# Antibody Fv variants against a Shewanella SDR family oxidoreductase

The starting design was an antibody Fv set against two helices and the N-terminal region of an SDR family NAD(P)-dependent oxidoreductase from Shewanella. All structures and outcomes here reflect how a predictive model saw the interface, and none was measured in a laboratory.

Target: MTHTNISTSQHKVAIVTGASRGIGAATAKLLGAQGYSVCVNYHKQLQAAEQVVNDIKSAGGQAIAIQADVSKEVDVVRLFAETAQQLGVVTHLVNNVGVLFTQSKLVDMSLARFNRVMNTNASSCFLCCREAIKTMQAGSAIVNVSSAASRSGAPNEYIPVQLQSAGFRAA

Starting design: VH: EVQLQQSGPELVKPGASVKISCKASGYVFTNFGYNWMKQSPEKSLEWIGEINAKNGETTDNQKFKAKATLTVDKSSSTAYMQLKSLTSEDSAVYYCARGNFNYWGQGTSVTVSS VL: DIVLTQSPASLAVSLGQRATISCRASESLLLRAYDQLQWYQQKPGQPPKVLIYAGRFLQSGVPARFSGSGSGTDFSLNIHPVEEDDIAMYFCQQLKSFPFTFGGGTKLEIK

The two are predicted to dock like this:
Amino acid sequence: MTHTNISTSQHKVAIVTGASRGIGAATAKLLGAQGYSVCVNYHKQLQAAEQVVNDIKSAGGQAIAIQADVSKEVDVVRLFAETAQQLGVVTHLVNNVGVLFTQSKLVDMSLARFNRVMNTNASSCFLCCREAIKTMQAGSAIVNVSSAASRSGAPNEYIPVQLQSAGFRAA
Amino acid sequence: EVQLQQSGPELVKPGASVKISCKASGYVFTNFGYNWMKQSPEKSLEWIGEINAKNGETTDNQKFKAKATLTVDKSSSTAYMQLKSLTSEDSAVYYCARGNFNYWGQGTSVTVSS
Amino acid sequence: DIVLTQSPASLAVSLGQRATISCRASESLLLRAYDQLQWYQQKPGQPPKVLIYAGRFLQSGVPARFSGSGSGTDFSLNIHPVEEDDIAMYFCQQLKSFPFTFGGGTKLEIK
């Protein structure tokens, strides 16, 4: 798996989670335009994810769509393995799966439901970061899109890099 | 659609050289390396080497280093393998494949007649 | 060089039964938590086709009756149930270190 491309090529491969719509889709398209091979991860929106892939390809880039529920460990392991098989060793991860809350939505939510949503978001981020770290090398990056940082927009070669410095989560 | 199209069959005399082409389409050529394999009749596959399409650097199987020379032409999205000083032992089907071996050319038969 | 030893060299299996093909590596194929082993099917006149990558993952478009198992040095390809379309040569390949090497192949026949 880790030998899917010649190591001297410096080829950049990005996974963008939740990339069928919104900021994830815009990020995927921008990375494709900047020469990354892009995995467009989606959970349920196949047709939207395929449109993002087609948009990247029409602009001269390279992309694939992979279905995965990134809150599930088995799905995350497969997502990374399949991306590496089809595009090459994963060098970049954009964690874009998250839940946006409004004041009215939060007021209507039970504590039990809130905890389930937050645990799902945290698990998705942890699982993807852990899997990405297995392949990270110099020049690799993980970008976490949080509710506080969602305004920054799509990554490019000056992409904001958020590295969380826990020994097993750091790139 | 990802495709690797190889040049056609070669029938040649001992001592000659052949140059096999592998034309890529449907993706960004320079994002990948290109592997070459030999398959003789009733023998397993042998890896000949790999070429980086971006910078032209090769990693060669020492067994084939004197036999095969790998090159690329970025402008035509084509990888090449030249086989020299051919003998009957070089008669085989030769394949190119993209770096993860997901996509293979259709093969090029080389026959060296004595 | 990493040597891959396939067994058996030839295998005859009745339709609907299980076929199991072994690949043993001269050293561990584990690299960065993934086994660097691929399984291929090759029909006459065709290039090899990937069935299983990283020892255990099914390549997109390959029927679920194919599966891969094992890790480190010992790997198996399983075909269950065997169908007539499965008559072919099968190869394993290691992708851990140069030179990349292939197993000697296994011919699968019906009966």
């Amino acid at each position: 798996m880790t030998h899917t491309n010649i190591s001297t090529s410096q080829h950049k491969v990005a996974i963008v989670t939740g990339a069928s719509r919104g900021i994830g889709a815009a990020t995927a398209k921008l990375l494709g335009a900047q020469g990354y091979s892009v995995c467009v991860n989606y959970h349920k929106q196949l047709q939207a994810a395929e449109q993002v892939v087609n948009d990247i390809k029409s602009a001269g880039g390279q992309a694939i769509a992979i279905q995965a529920d990134v809150s599930k460990e088995v799905d995350v392991v497969r997502l990374f393995a399949e991306t590496a098989q089809q595009l090459g060793v994963v060098t970049h991860l954009v964690n874009n799966v998250g839940v946006l809350f409004t004041q009215s939505k939060l007021v209507d939510m039970s504590l039990a439901r809130f905890n389930r949503v937050m645990n799902t978001n945290a698990s998705s981020c942890f699982l993807c970061c852990r899997e990405a770290i297995k392949t990270m090398q110099a020049g690799s990056a993980i970008v976490n899109v949080s509710s506080a940082a969602s305004r920054s927009g799509a990554p490019n070669e000056y992409i904001p890099v958020q590295l969380q410095s826990a020994g097993f989560r750091a790139a | 659609e990802v495709q690797l199209q190889q040049s056609g069959p070669e029938l040649v005399k001992p001592g000659a050289s052949v140059k096999i082409s592998c034309k890529a389409s449907g993706y960004v050529f320079t994002n990948f390396g290109y592997n070459w394999m030999k398959q003789s009749p009733e023998k397993s596959l042998e890896w000949i080497g790999e070429i980086n399409a971006k910078n032209g650097e090769t990693t060669d199987n020492q067994k084939f280093k004197a036999k095969a020379t790998l090159t690329v032409d970025k402008s035509s999205s084509t990888a090449y393998m030249q086989l020299k000083s051919l003998t009957s032992e070089d008669s085989a089907v030769y394949y190119c494949a993209r770096g993860n071996f997901n996509y293979w050319g259709q093969g090029t038969s080389v026959t060296v007649s004595s | 060089d990493i040597v891959l030893t396939q067994s058996p060299a030839s295998l005859a299996v009745s339709l609907g039964q299980r076929a199991t093909i072994s690949c043993r590596a001269s050293e561990s194929l584990l690299l960065r938590a993934y086994d660097q082993l691929q399984w291929y099917q090759q029909k006459p006149g065709q290039p090899p086709k990937v069935l299983i990558y990283a020892g255990r993952f099914l390549q997109s478009g390959v029927p679920a009756r194919f599966s891969g198992s094992g890790s480190g040095t010992d790997f198996s390809l399983n075909i269950h149930p065997v169908e007539e379309d499965d008559i072919a040569m099968y190869f394993c390949q290691q992708l851990k270190s140069f030179p990349f090497t292939f197993g000697g192949g296994t011919k699968l026949e019906i009966k």

HC and LC mark the antibody's heavy and light chains, numbered sequentially along each; residues without a prefix belong to the target.

LC Tyr53 and LC Phe57 lay along the helix running from Val77 to Leu87. HC Arg98, HC Asn100 and HC Asn102 hydrogen-bonded to its backbone at Gln85 and Gln86. LC CDR1 met the other helix at Glu131 and Lys134, while HC CDR1 reached His11 and Gln62. Each variant was compared with the reference, the leading design at that point.

## HC N31F and LC L31Y

HC Asn31 lay against His11 and made a backbone hydrogen bond to it, while LC Leu31 only grazed Thr2 and His3. With both made aromatic, the modelled interface improved, and the variant became the reference.

HC Phe31 covered His11, Gly35 and Gln62, and LC Tyr31 rested on Thr2 and Thr4. The rings probably buried more surface, though their contributions could not be separated.

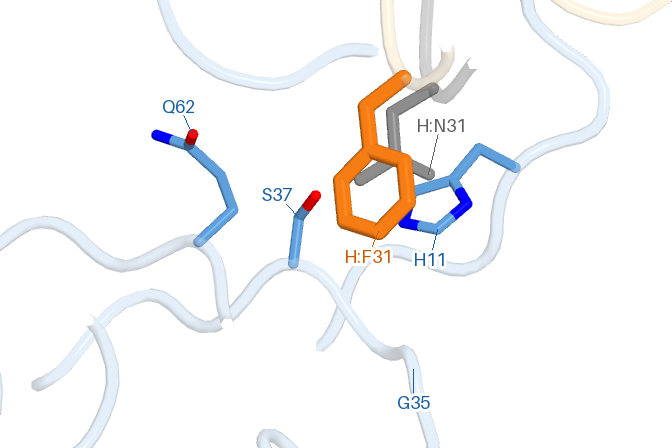
HC N31F beside His11, Gly35 and Gln62, with the old side chain gray, the new one orange and target residues blue. The close-ups each come from a single predicted structure, whose polar contacts are dashed; the text goes by what most predictions agree on, which may be fewer bonds.

## HC N100K, LC Y31L and LC F100R

HC Asn100 now bonded to the backbone of Asn5 and Ala84 and touched Gln85. LC Tyr31 met Thr2 and Thr4, and LC Phe100 met His3. The variant scored about level with the reference, which was kept.

HC Lys100 retained only the Gln85 contact, LC Leu31 had no lasting partner, and LC Arg100 brushed Asn5. The contacts did not explain why these losses cost so little.

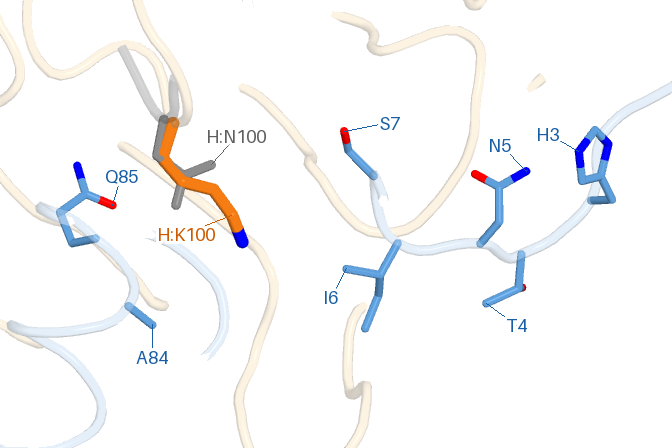
HC N100K near Asn5, Ala84 and Gln85.

## LC Y53T and LC F57V

Framework residue LC Tyr53 lay over Ala81, Glu82 and Gln85, beside LC Phe57 on Val77, Arg78 and Ala81. Shrinking both made computed binding fall sharply, and the changes were dropped.

The variant could not be placed reliably. Short, branched side chains probably could not cover the helix face around little Ala81 as the rings had.

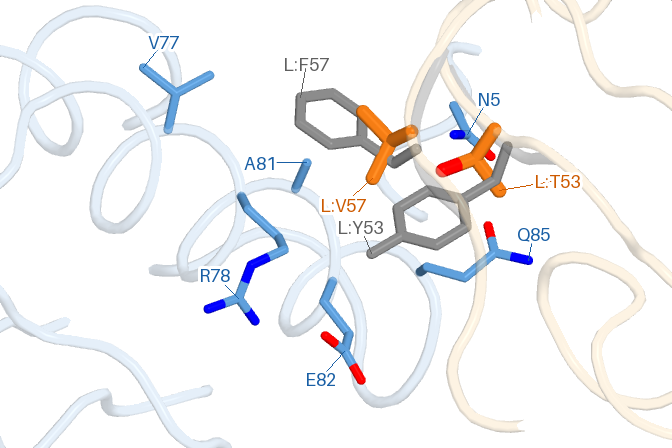
LC Y53T and LC F57V laid onto the reference pose, near Val77, Arg78, Ala81, Glu82 and Gln85.

## HC G99R and HC N100R

In HC CDR3, Gly99 had no consistent contact, while HC Asn100 bridged Asn5, Ala84 and Gln85. The double arginine variant was favored by the calculation and took over as the reference.

HC Arg100 engaged Gln85 through backbone and side-chain hydrogen bonds, whereas HC Arg99 only skimmed Asn5 and Ile6. Bonds also appeared from HC Val28 to Gln62 and from LC Gln59 to Gln85. Arginine's reach and multiple donors plausibly suited the helix end, but neither change was tested alone.

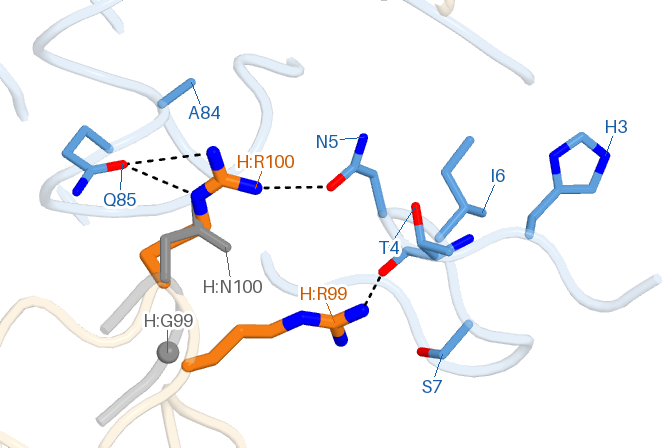
HC G99R and HC N100R near Asn5, Ile6 and Gln85.

## HC V28T, HC E57A and HC R99L

HC Val28 touched Gly61 and made a backbone bond to Gln62. HC Glu57 had only marginal contact with Thr8, as did HC Arg99 with Asn5 and Ile6. Computed binding hardly moved, so the reference stood.

HC Thr28 bonded to the Gly60 backbone, HC Ala57 had no partner, and HC Leu99 grazed Gln85, Leu87 and Gly88. HC Phe31 gained Gly61, but HC Arg98 and HC Arg100 each lost a bond to the helix. Gains and losses may have cancelled.

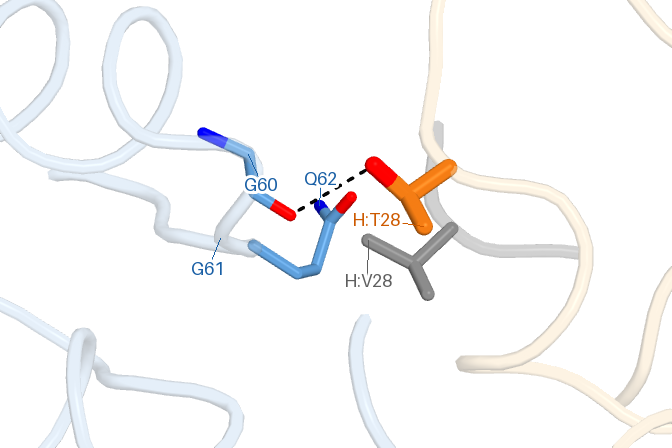
HC V28T beside Gly60, Gly61 and Gln62.

## HC R99Y, HC N102S and LC L95M

HC Arg99 was still loosely engaged, HC Asn102 bonded to the Gln85 backbone, and LC Leu95 had no regular contact. The calculation showed no clear preference, and the changes were not kept.

HC Tyr99 bonded to the Ala84 backbone and covered Gly88, and LC Met95 just reached Ile6. That may have offset the shorter HC Ser102 giving up its bond, along with bonds lost by HC Arg98 and HC Arg100.

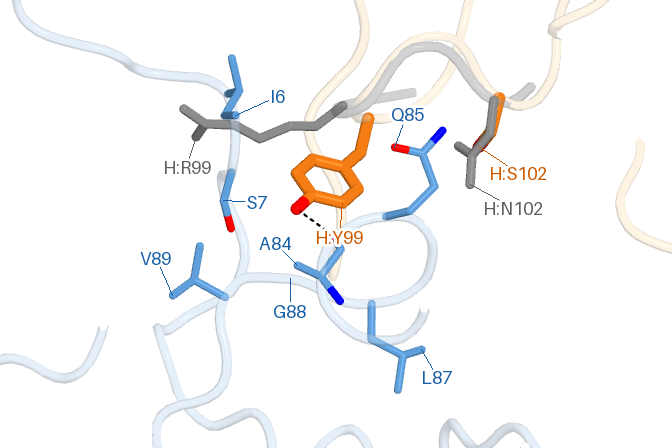
HC R99Y and HC N102S near Ala84, Gln85 and Gly88.

## HC F32I, HC R100W and LC A33V

HC Phe32 sat against Gln62 and Leu87, HC Arg100 held Gln85, and LC Ala33 touched Lys134. This variant was expected to be a much weaker binder and was set aside.

No dependable pose emerged. Losing a ring, putting bulky tryptophan in a polar site or crowding Lys134 could each have contributed.

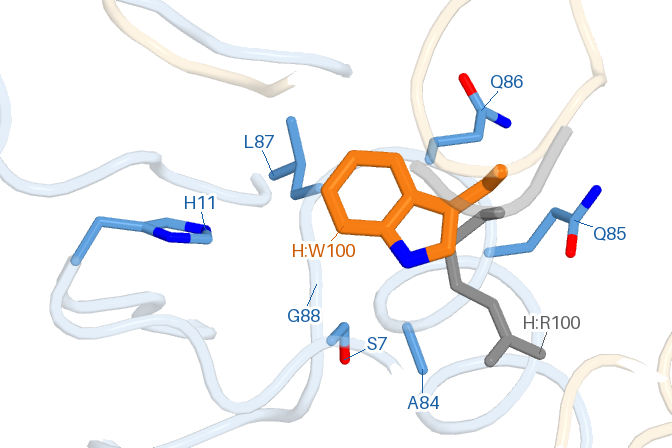
HC R100W near Ala84, Gln85 and Gln86.

## HC V28T, LC L95V and LC F100I

HC Val28 still met Gly61 and Gln62, while in LC CDR3 neither Leu95 nor Phe100 held the target steadily. The variant scored above the reference and replaced it.

HC Thr28 bonded to Gln62. LC Val95 touched Ile6 and made a backbone bond to Thr4, which LC Ile100 also contacted. HC Thr30 gained a backbone bond to Gln10 and HC Glu50 a bond to Asn5, although a few contacts lapsed, including LC Gln38 with Gln85.

The smaller LC side chains may have let the target's N-terminal tail settle closer. HC V28T had already appeared in a neutral variant, so its share was uncertain.

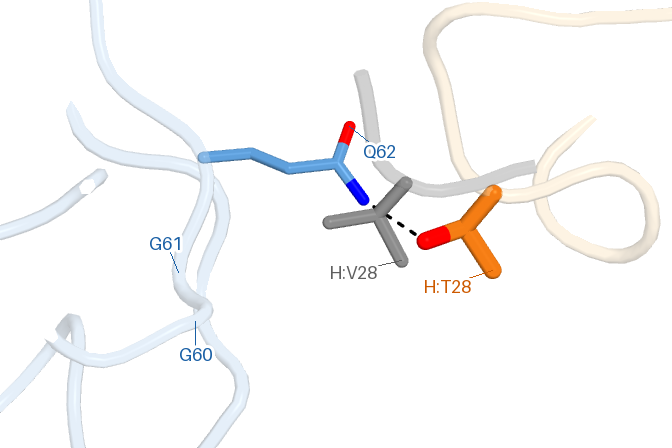
HC V28T next to Gly60, Gly61 and Gln62.

## HC F31L, HC R99I and LC Y31T

HC Phe31 covered His11 and Gln62, with a backbone bond to His11. HC Arg99 now touched Asn5 and bonded to Gln10, and LC Tyr31 met His3 and Ser7. The modelled interface deteriorated badly, leaving the reference in place.

HC Leu31 kept the packing without the bond, HC Ile99 scarcely reached Ser7, and LC Thr31 lost contact. The pose shifted, gaining helix contacts while HC CDR1 lost bonds to Gln10 and Gln62. A looser hold on the tail was a likely cause.

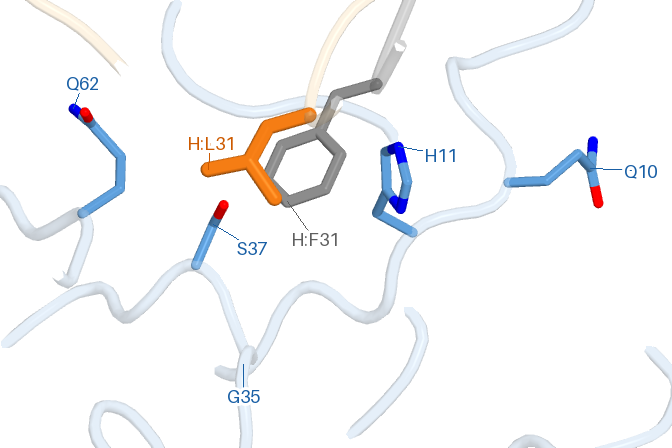
HC F31L near Gln10, His11 and Gln62.

## HC Y27R and HC R100V

HC Tyr27 merely brushed Gln62, whereas HC Arg100 bonded to Gln85 and to the backbone of Ile6 and Ala84. Computed binding went down steeply, and neither change was retained.

HC Arg27 found the Gly60 backbone. HC Val100 still touched Ile6 and Gln85, but its side chain could not hydrogen-bond, which probably undid a bridge between tail and helix. Bonds from HC Thr28, HC Glu50 and HC Arg98 also disappeared.

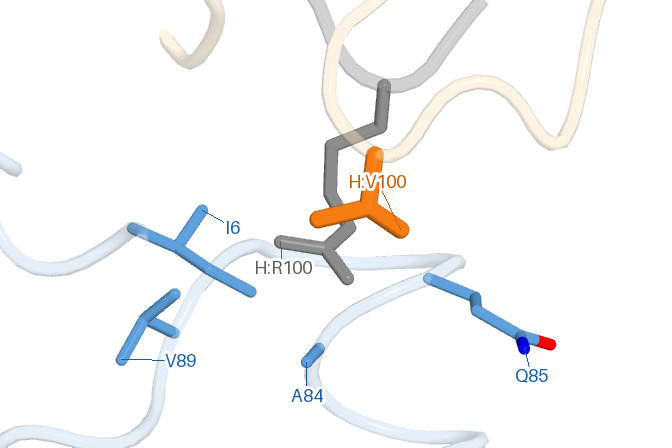
HC R100V beside Ile6, Ala84 and Gln85.

## HC R98K and HC R99H

HC Arg98 bonded to the Gln86 backbone, and HC Arg99 engaged Asn5 and Gln10. The calculation strongly disfavored the pair, so both arginines stayed.

HC Lys98 and HC His99 kept only faint contact with Gln86 and Asn5, respectively, and HC CDR1 again lost bonds to Gln10 and Gln62. Since lysine preserved the charge, the shape and reach of the guanidinium groups seemed more important than charge alone.

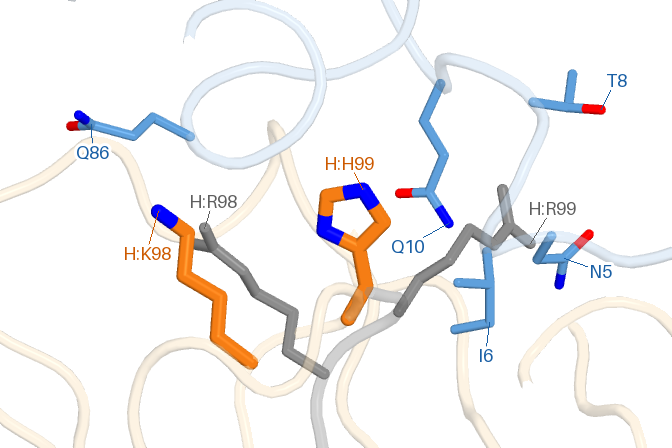
HC R98K and HC R99H near Asn5, Gln10 and Gln86.

## LC R32Q and LC Y53V

LC Arg32 linked the backbones of Ser7 and Met136 and lay against Thr135, while LC Tyr53 covered Ala81 and Gln85. The variant scored far below the reference and was discarded.

Its placement was too uncertain to read contacts from. Glutamine may have been too short for the link, and valine too small for the helix face. Both variants lacking LC Tyr53 lost a clear pose, though each carried another change.

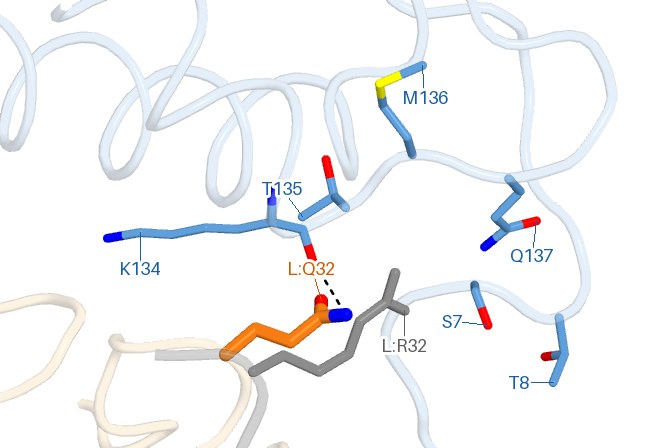
LC R32Q near Ser7, Thr135 and Met136.

## HC R99H, HC R100K and LC V95I

The HC arginines together engaged Asn5, Ile6, Gln10, Ala84 and Gln85, and LC Val95 met Thr4 and Ile6. A much weaker binder was predicted, and the reference was unchanged.

HC His99 bonded to Thr8 instead, HC Lys100 made only glancing contacts, and LC Ile95 kept the Thr4 backbone bond but lost Ile6. Lysine had been tolerated in place of HC Asn100, but apparently could not reproduce the network arginine had since formed.

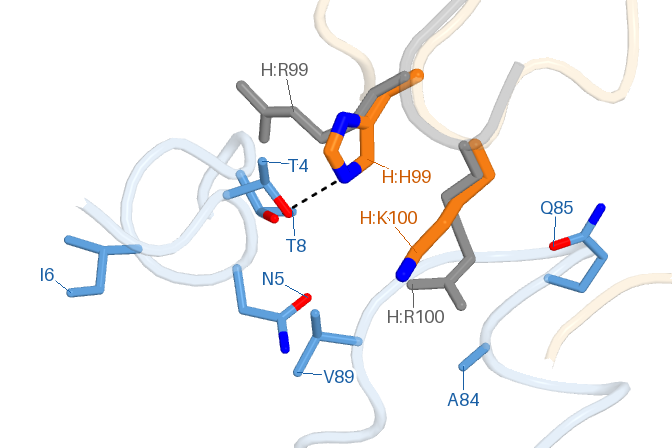
HC R99H and HC R100K near Ile6, Thr8, Ala84 and Gln85.

## HC E50M, HC N102Q and LC R32L

HC Glu50 bonded to Asn5, HC Asn102 to the Gln85 backbone, and LC Arg32 to the Ser7 and Met136 backbones. Changing all three greatly lowered computed binding, and the variant was not adopted.

In a shifted pose, HC Met50 grazed Ile6, HC Gln102 touched Gln86 and LC Leu32 met Val89. None kept its hydrogen bonding, suggesting that nonpolar contact was a poor substitute here.

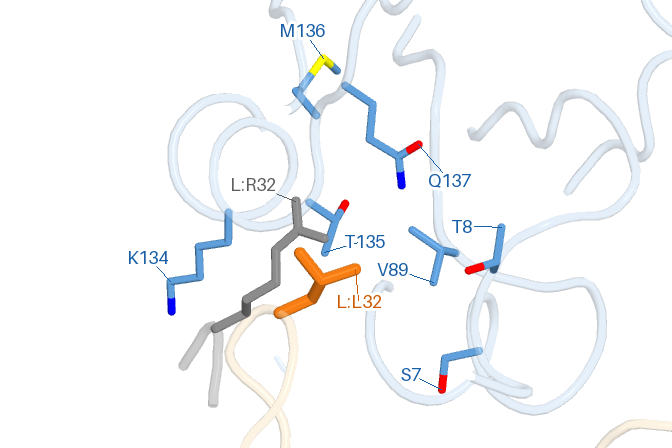
LC R32L near Ser7, Val89 and Met136.

## HC E50H and LC I100F

HC Glu50 held Asn5, and LC Ile100 rested against Thr4. The modelled interface deteriorated severely with these changes, which were abandoned.

HC His50 lay against Ile6, LC Phe100 had no stable contact, and HC Arg100 lost its bonds to Ile6 and Ala84. The two rings may have displaced the tail from its seat.

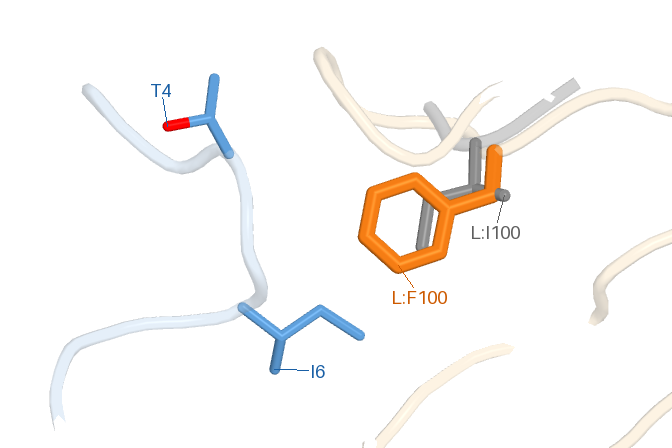
LC I100F near Thr4 and Ile6.

## HC F32H, HC K54Y and LC S97W

HC Phe32 touched His11 and Leu87 and made a backbone bond to Gln10. HC Lys54 bonded to the Gln10 backbone, and LC Ser97 lightly met Met1 through Thr4. The variant scored below the reference and was left behind.

HC His32 kept the backbone bond but lost the packing, and HC Tyr54 only brushed Gln10. LC Trp97 spread over Met1, Thr2 and His3, which apparently did not repay those losses.

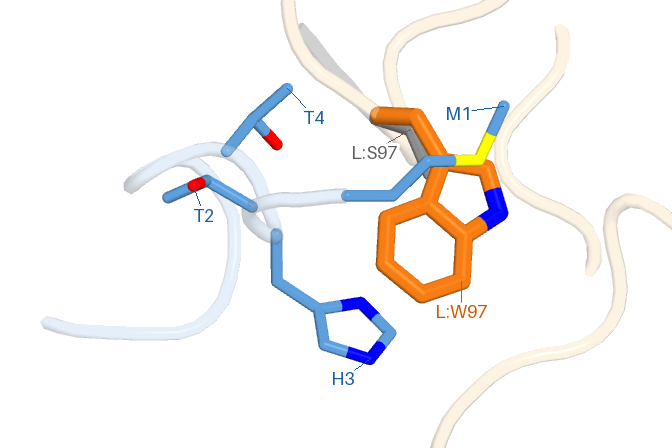
LC S97W beside Met1, Thr2, His3 and Thr4.

## HC R99Y and LC K96H

HC Arg99 engaged Asn5 and Gln10, while LC Lys96 touched His3 and made backbone bonds to His3 and Thr4. Computed binding went down, and the reference held.

HC Tyr99 lay against Gly88, and LC His96 lost the His3 bond. Bonds from HC Thr30, HC Glu50 and HC Lys54 to the tail also went. Tyrosine had been tolerated before HC Arg99 reached Gln10, so this position's value probably depended on the tail's arrangement.

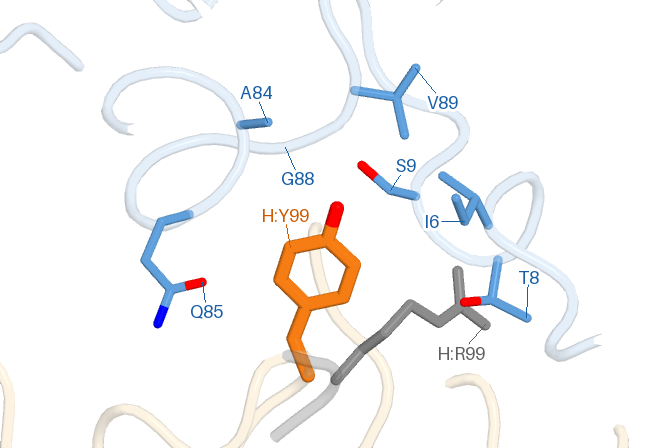
HC R99Y near Ile6, Thr8, Ala84 and Gly88.

## The final design and what the predictions favor

The best design combined HC V28T, N31F, G99R and N100R with LC L31Y, L95V and F100I. It was expected to be a far stronger binder than the start, and its interface was predicted with confidence.

Final design: VH: EVQLQQSGPELVKPGASVKISCKASGYTFTFFGYNWMKQSPEKSLEWIGEINAKNGETTDNQKFKAKATLTVDKSSSTAYMQLKSLTSEDSAVYYCARRRFNYWGQGTSVTVSS VL: DIVLTQSPASLAVSLGQRATISCRASESLLYRAYDQLQWYQQKPGQPPKVLIYAGRFLQSGVPARFSGSGSGTDFSLNIHPVEEDDIAMYFCQQVKSFPITFGGGTKLEIK

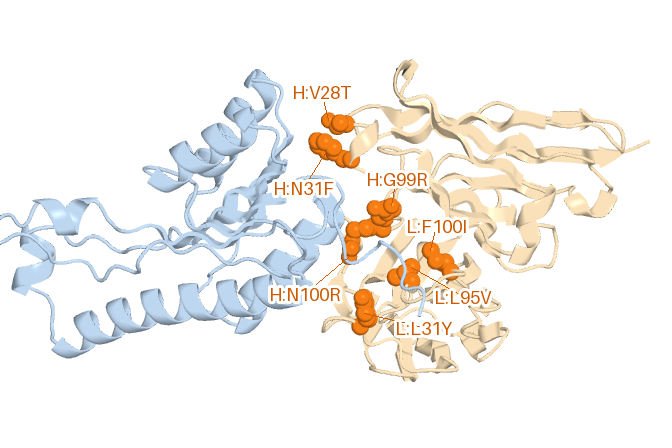
The whole final complex, with the target pale blue, the binder pale orange and side chains that differ from the start as orange spheres.

The predictions favored holding the Val77 to Leu87 helix and the N-terminal tail together, although every variant combined changes and individual roles remained inferences. On the helix face they favored aromatic cover from LC Tyr53 and LC Phe57, with HC Phe31 and HC Phe32 around His11, Gln62 and Leu87.

At the helix end and along the tail, they favored long hydrogen-bond donors: HC Arg98 for Gln86, HC Arg99 for Gln10, HC Arg100 between Ile6 and Ala84, and LC Arg32 between Ser7 and Met136. HC Glu50 and HC Lys54 supplied polar partners for Asn5 and Gln10, and compact, branched LC Val95 and LC Ile100 suited Thr4 and Ile6.

The calculation disfavored variants that shrank the rings on the helix, added bulk beside Thr4 and Ile6, or replaced the engaged arginines, even with lysine. New contacts elsewhere did not make up for losing the bonds that held the tail.